A beta sheet bordered by loops is an awkward surface to grip. On this target, a DUF2771 domain-containing protein from Actinomycetes, tyrosines and leucines lie among small and polar residues, so a binder must cover greasy patches without stranding polar groups that would otherwise bond to water.

The target sequence is: MKSYRRAGVIATVTLAGAGLLSACQKPVPLVTVLANETVTQLHPQEYCFDATHPCRKSGDDPQPIKARAGSTISIDVPKAVADKYWLVSAYSLDSSNKATAIDGAGTTLLHNQNNARITVPFTGTSYYIAIQQTNGKTAAGIWQAAVQITGSEG

The starting design, a 67-residue minibinder, is: SEERDERQKKVLRELAEDVISNGADVEEFIDRLEKVLFGVPGGGSSATIWMIEQFKEAVEEVLKERQ

A model of the two together, with the target as the first chain:
């Protein structure tokens, strides 16, 4: 029989104590990136559910992906991100690890949109993208990828 | 383009209204928004700088309208 009987206080307490505590933790949103016909799910380096609780931080390096020079990277975001304000920024690192934004390689600020498409630079061997979200109260999330540019002149 | 710029201003105005309606500390939010828009170490583009300036303007307009 699949329906549980209204179990006594004991069964309810046991199931709630073990299962509900594990299941109550809300998963962080993942961002999906399609590049070179490969799907990659990005875990956020930082995500804040609200302003009253500590943000979850991973400390992980930007996740590597490969993309051909001049090709399109498609970025899909879940409803928790799409319904808020988000953008994609693109940047490079110089030999001293100093970051420089790549003009025109990211997006504008997006709202009520679940997808964005960006173009991989035609030159260079690598760059970085960041998907960044705010919820109108705080900056709420950062997802990063390290893009290895293939097929470029440099 | 003028059309793209106007769409962006509309989105930034909506954000300003949300920030103020939610009772957020506007200066703290601007600092966090700059972190998000400049995101990763050392980086801001001219487009990002323009967006921040437009957002600050939108905040001032909303606050004046709600006095």

Every structure here, and every gain, loss or tie, is a computed estimate rather than a measurement. Changes are always made in the binder, and any residue numbered above 67 belongs to the target. Each round is compared with the parent sequence, the best design up to that point.

The first round makes N22->R and R32->Q. N22, in the first helix, lies against the target's K137, while R32, in the second, grazes T138. Does the variant gain or lose predicted affinity? Neither; it is about unchanged, and the parent stays. R22 hydrogen-bonds to the backbone of N135 and Q32 has no lasting contact, apparently an even trade.

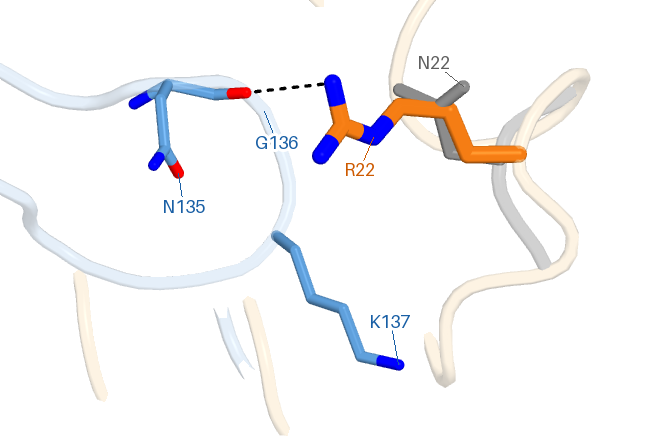
N22->R is shown near target N135, G136 and K137, with the old side chain gray, the new one orange and target residues blue. These views use one predicted model apiece and draw its polar contacts as dashes; the text follows the consensus of the predictions, so the two can differ.

L33, in the second helix, makes no regular contact, and G43, in the loop that follows, brushes A99 and A101. Do L33->Q and G43->E help or hurt in the model? Neither, so they are dropped. Q33 just reaches T134 and A139, and E43 brushes the same alanines, probably too lightly to matter.

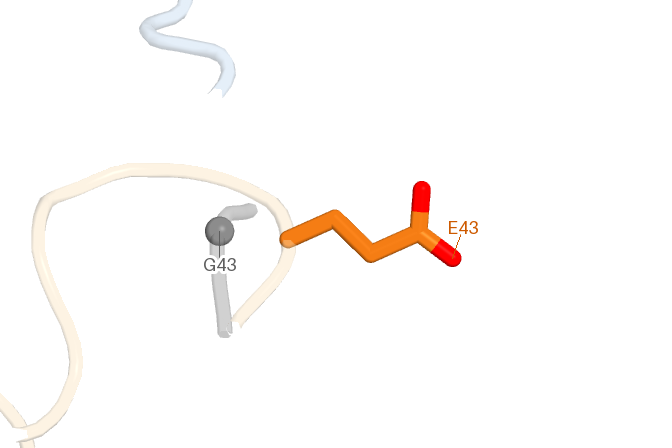
G43->E is shown with the old binder laid onto the new pose and no target residue near enough to draw.

Next come L33->R, L37->M and G42->E. L33 is free of the target, L37 in the same helix rests on L87, and loop residue G42 grazes A99. Would predicted binding be weaker or stronger? Roughly equal, and the parent stands. M37 rests on T134 instead, perhaps swapping one patch for another, while R33 and E42 only skim the surface.

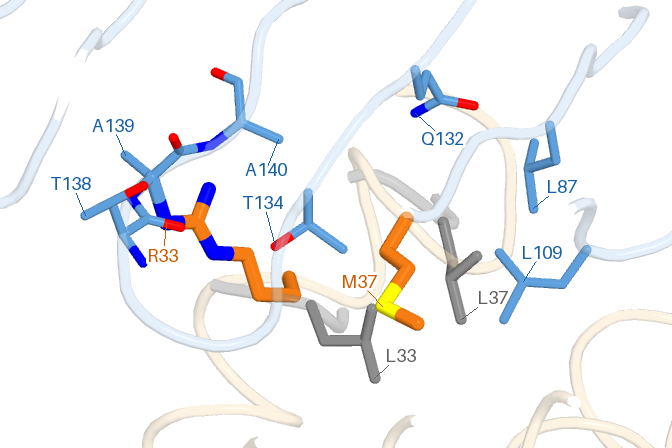
L37->M and L33->R are shown near target L87, L109, Q132 and T134.

Q8, in the first helix, lies on T108 and L109 and hydrogen-bonds to the L109 backbone; loop residue S45 brushes A101 and D103. Do Q8->W and S45->L weaken or strengthen modelled binding? It holds steady, and neither is kept. W8 loses the hydrogen bond but adds L87 to its packing, which may compensate. L45 finds no partner.

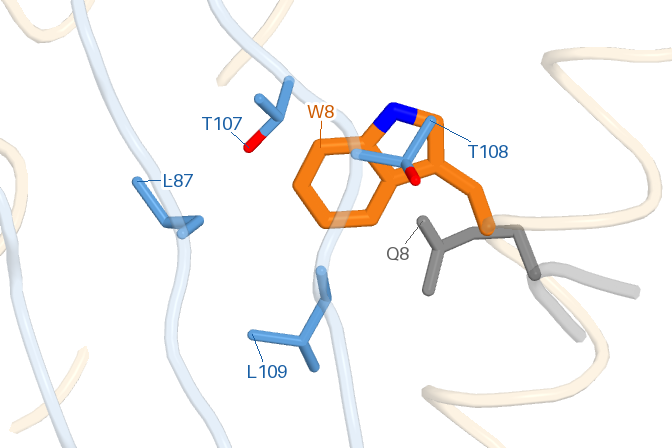
Q8->W is shown beside target L87, T107, T108 and L109.

V11, in the first helix, sits against Y85 and L109, and P41, in the loop, grazes A99. Can you tell whether V11->Y with P41->Y gains or loses affinity? It is predicted to lose, and is discarded. The variant cannot be placed reliably on the target, so its contacts offer no explanation, though either large ring might crowd the interface.

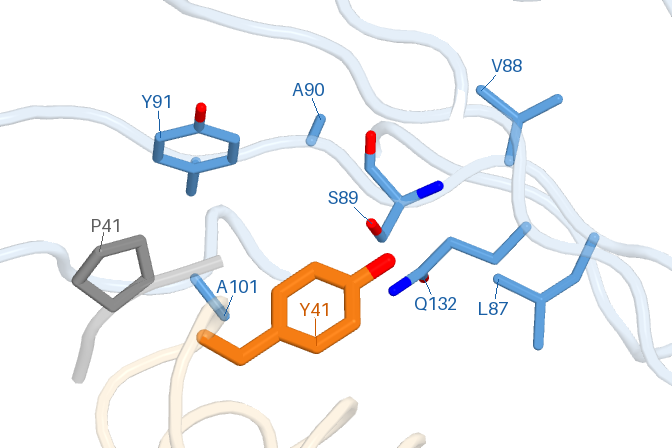
P41->Y, laid onto the earlier design's pose, is shown near target S89, Y91 and A101.

The following round combines L15->F, R32->M and G39->F. L15, in the first helix, leans on Y85, R32 grazes T138, and loop residue G39 grazes Q132. Does this help or hurt? It hurts in the prediction, so the parent remains. Again the binding geometry is uncertain, and no single change can be blamed.

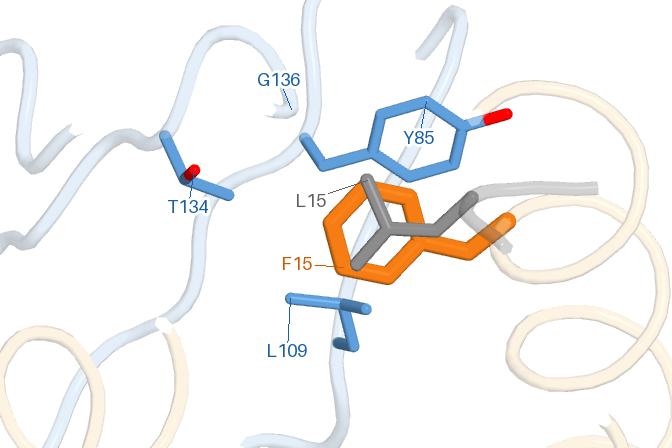
L15->F is shown among target Y85, L109, T134 and G136.

Along the first helix, D18 hydrogen-bonds to Y85 and N22 lies against K137. Would D18->Q with N22->M be expected to bind more weakly or more strongly? More weakly, most likely, and the pair is dropped. No dependable arrangement emerges. A carboxylate is a good partner for a tyrosine hydroxyl, so losing D18 is a plausible but unproven cause.

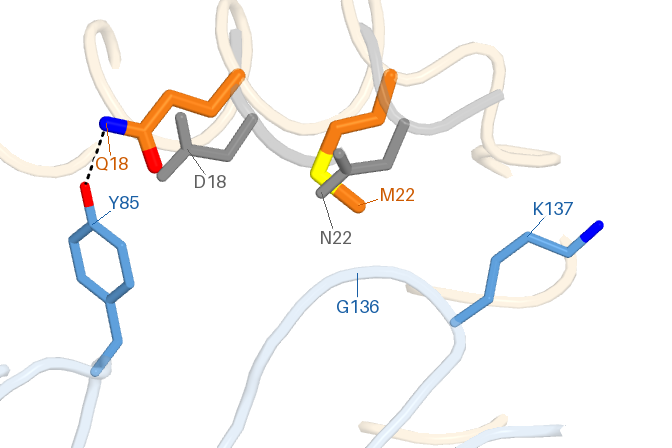
N22->M and D18->Q are shown near target Y85, G136 and K137.

G42 grazes A99, and T48, in the third helix, has no regular partner. Do G42->P and T48->Q weaken or strengthen predicted binding? They strengthen it, and both enter the parent sequence. P42 still only grazes A99 and Q48 brushes S89, but neighbouring P41 now settles against A101. Proline may stiffen the loop in a useful shape, although the two changes are not tested apart.

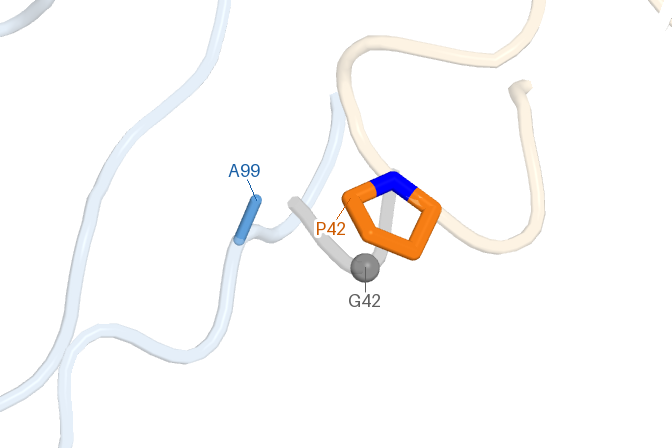
G42->P is shown next to target A99.

Now take L33->F, P41->A and A47->E. P41 lies across A99, T100 and A101, while L33 and the third helix's A47 make no lasting contact. Is predicted affinity gained or lost? It is gained, by a large margin, and all three are carried forward.

F33 reaches L109 and T134, plausibly covering surface that leucine, glutamine and arginine at most skimmed. A41 keeps the proline's contacts. E47 hydrogen-bonds to the G104 backbone, despite lying against the like-charged D103. The binder's F29 also meets N135, and its M51 meets L87 and L109. The credit belongs to the set.

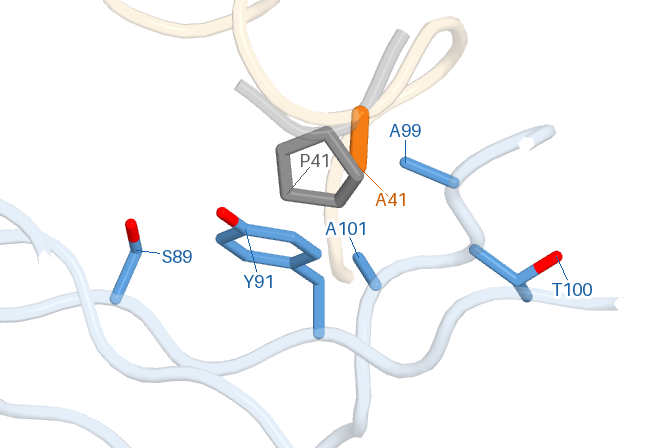
P41->A is shown beside target Y91, A99, T100 and A101.

Q8 still packs against T108 and L109 with its bond to the L109 backbone, and G39 now has no regular contact. Do Q8->M and G39->S help or hurt the modelled complex? They help, and both join the parent. M8 keeps the packing without the hydrogen bond, and S39 brushes Q132 and I142. In the first helix, R4 now lies on G104 and bonds to the G106 backbone, and L12 reaches L109. A better-seated helix may outweigh contacts lost at L15, V40 and A41.

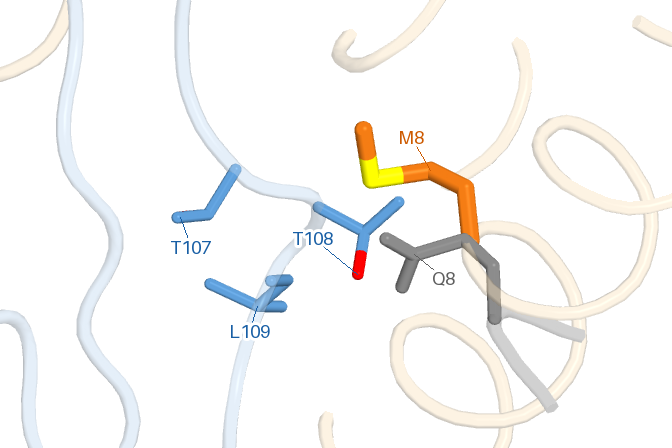
Q8->M is shown against target T107, T108 and L109.

M8 covers T108 and L109, and Q48 by now hydrogen-bonds to Y91. Would M8->Y with Q48->I bind more weakly or more strongly? Far more weakly, by prediction, so the parent is retained. Y8 holds only T108, I48 cannot bond to Y91, and R4 lets go of the target's loop. These losses are likelier reasons than bulk alone, since tryptophan was tolerated at position 8 earlier.

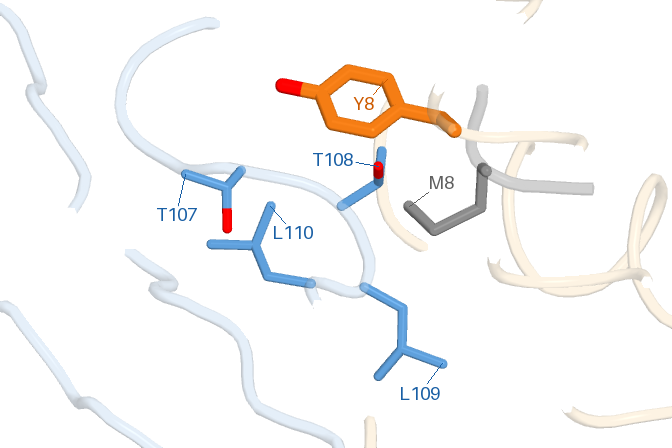
M8->Y is shown near target T108, L109 and L110.

E14, in the first helix, lies on Y85 with a backbone-mediated hydrogen bond, and L37 rests on L87. Do E14->K and L37->F weaken or strengthen computed binding? They weaken it greatly and are rejected. K14 keeps the same contacts and F37 even adds L109, but R4 leaves G104 and G106, and D18 stops packing on Y85. The ring or the reversed charge may be shifting the first helix.

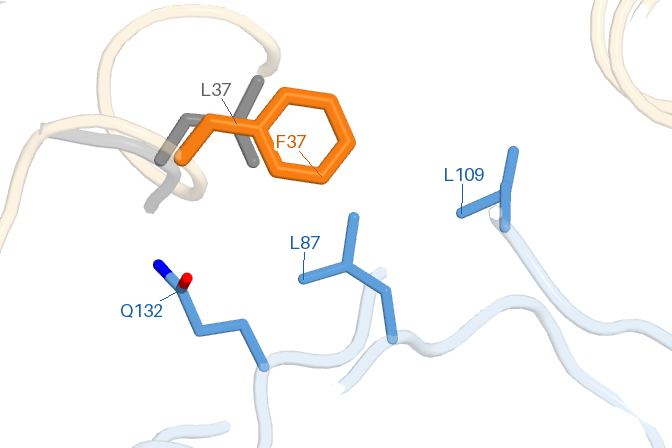
L37->F is shown among target L87, L109 and Q132.

What about L37->V and Q48->N, which shorten the side chains that meet L87 and Y91: is affinity gained or lost? A great deal is predicted to be lost, and the parent stands. V37 makes a backbone hydrogen bond with Q132 but no longer covers L87, and N48 merely brushes S89. Both seem too short for their former partners.

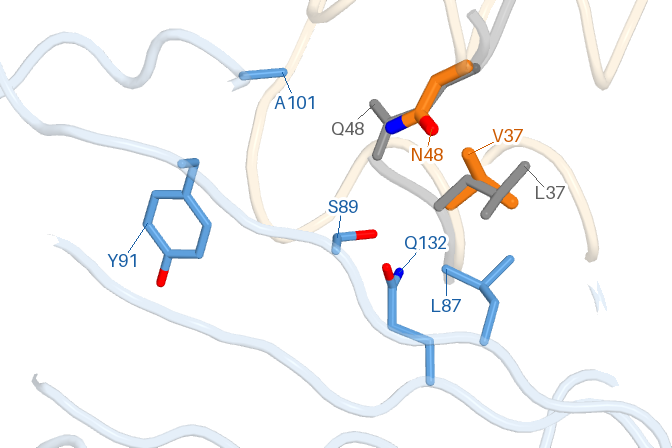
L37->V and Q48->N are shown near target L87, S89, Y91 and Q132.

Another round makes L15->F, V36->T and S46->R. L15 leans on Y85; V36, in the second helix, packs and forms a backbone hydrogen bond with Q132; S46, in the third, grazes D103. Do they help or hurt? The model says they hurt, and none is kept. F15 spreads onto L109, T134 and G136, T36 packs on A139 instead of Q132, and R46 forms a salt bridge with D103. Yet R4 loses its hold, which may cost more than these additions return.

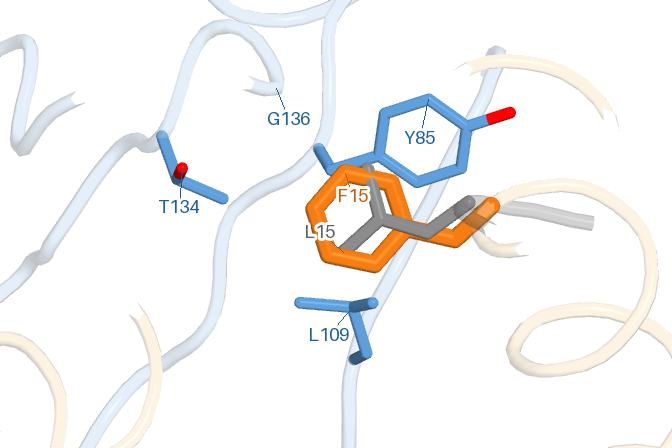
L15->F is shown with target Y85, L109, T134 and G136.

L15 and D18 both lie on Y85, D18 with a hydrogen bond, and A24, in the loop after the first helix, grazes G136. Would L15->M, D18->L and A24->L make predicted binding weaker or stronger? Much weaker, so the parent continues. M15 adds L109 and L24 finds K137, but L18 falls out of contact, and R4 and L12 lose partners. This fits a need for aspartate at 18 without isolating it.

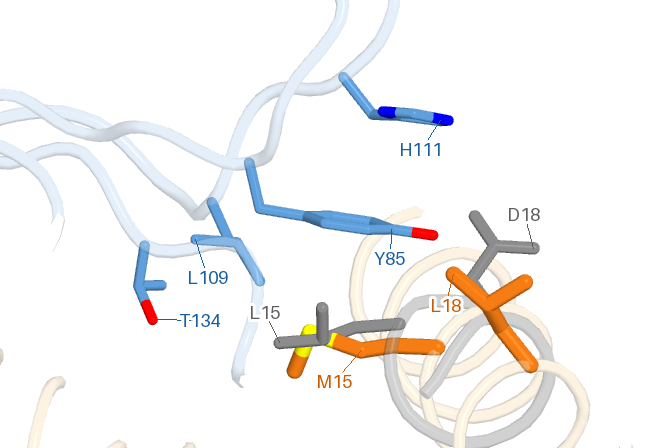
L15->M and D18->L are shown near target Y85, L109, H111 and T134.

L12 rests on L109, and R32 grazes the target's A51 and T138. Do L12->I and R32->Y weaken or strengthen modelled binding? They weaken it sharply and are set aside. Y32 lies on T138 and bonds to the A139 backbone, but I12 scarcely reaches L109 and R4 leaves G104 and G106. Isoleucine branches closer to the backbone than leucine, which may spoil the fit.

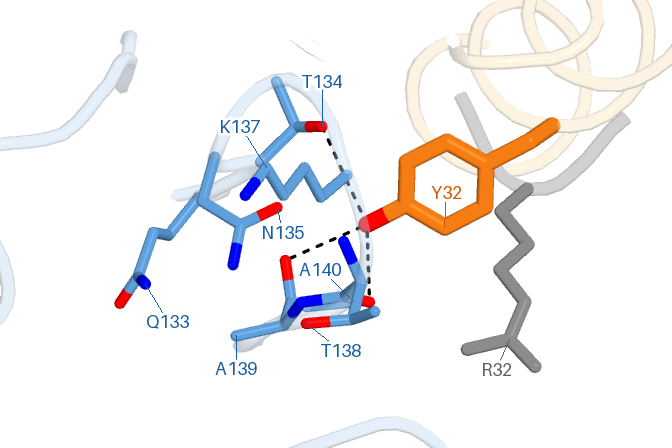
R32->Y is shown beside target T134, K137, T138 and A139.

R4 lies on G104 and T108 and bonds to the G106 backbone, L15 leans on Y85, and S46 grazes D103. Does a variant with R4->Q, L15->W and S46->Y gain or lose predicted affinity? It loses heavily, and the parent is unchanged. W15 adds L109 and T134, and Y46 makes a backbone hydrogen bond with D103. But Q4 only brushes T108, and M8 and L12 both leave L109, suggesting a first helix that has been unseated.

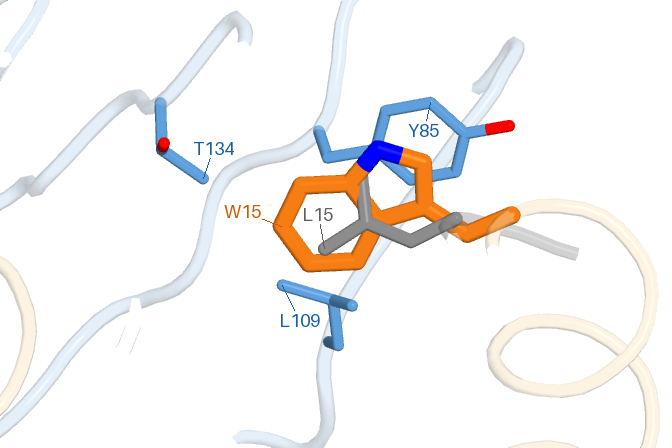
L15->W is shown among target Y85, L109 and T134.

E6, in the first helix, has no regular contact, and M51, in the third, rests on L87. Do E6->A and M51->I help or hurt? They are predicted to help, and both pass into the parent. A6 stays clear of the target and I51 only grazes L87, so the contacts do not explain the gain. The binder's own fold may benefit.

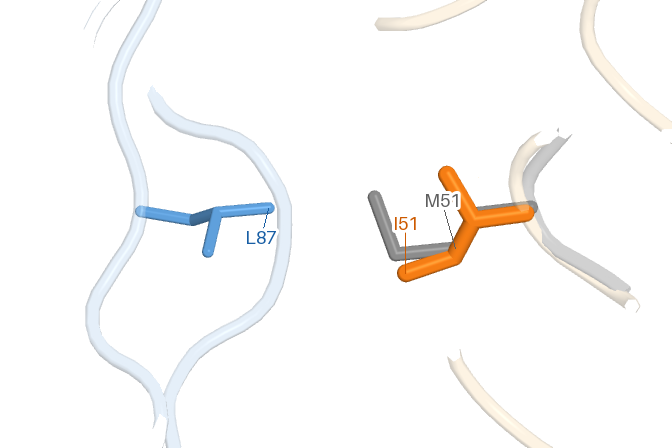
M51->I is shown next to target L87.

M8 covers T108 and L109, and V36 packs and forms its backbone bond with Q132. Would M8->Q with V36->F be expected to bind more weakly or more strongly? More weakly, most likely, and the parent stays. Q8 regains the bond to the L109 backbone, and F36 packs on I142 instead of Q132. The R4 and L12 contacts that arrived with M8 disappear, pointing to methionine's value, though F36 may share the blame.

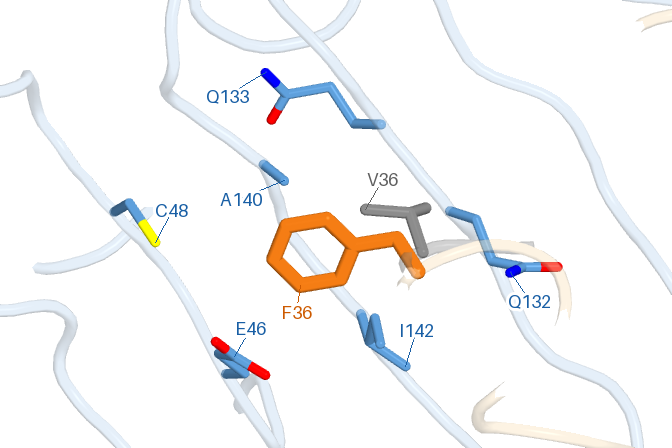
V36->F is shown near target Q132, Q133, A140 and I142.

The best design is therefore the parent that acquired E6->A and M51->I. It is predicted to bind far better than the start, with a confidently modelled interface: SEERDARMKKVLRELAEDVISNGADVEEFIDRFEKVLFSVAPGGSSEQIWIIEQFKEAVEEVLKERQ

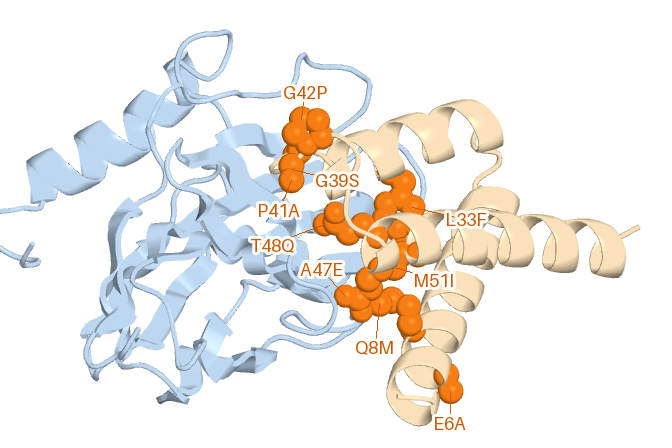
The final complex is shown with the target pale blue, the binder pale orange and side chains that differ from the start as orange spheres.

What does this target want? Since every round combined changes, preferences at single positions remain inferences. The predictions favor a first helix with nonpolar M8, V11 and L12 around the target's L109, and V11, E14, L15 and a hydrogen-bonding D18 around Y85. They also favor a long arginine at position 4, reaching the G106 backbone; its hold loosens in many of the losing variants.

In the second helix they favor aromatic F29 and F33 on T134, valine at 36 on Q132, and leucine at 37 on L87. The loop does best with small S39 and A41, meeting Q132 and A99, together with V40 on Y91 and a rigid P42. From there, S45 and E47 hydrogen-bond along D103 and G104, and position 48 seems to need glutamine's length and polarity to reach Y91.

The predictions argue against enlarging L15, replacing D18, or putting a ring or a shorter side chain at 37. Above all, they discourage adding a ring or salt bridge in one place when it comes at the expense of the first helix's grip on the target's loop from G104 to L109.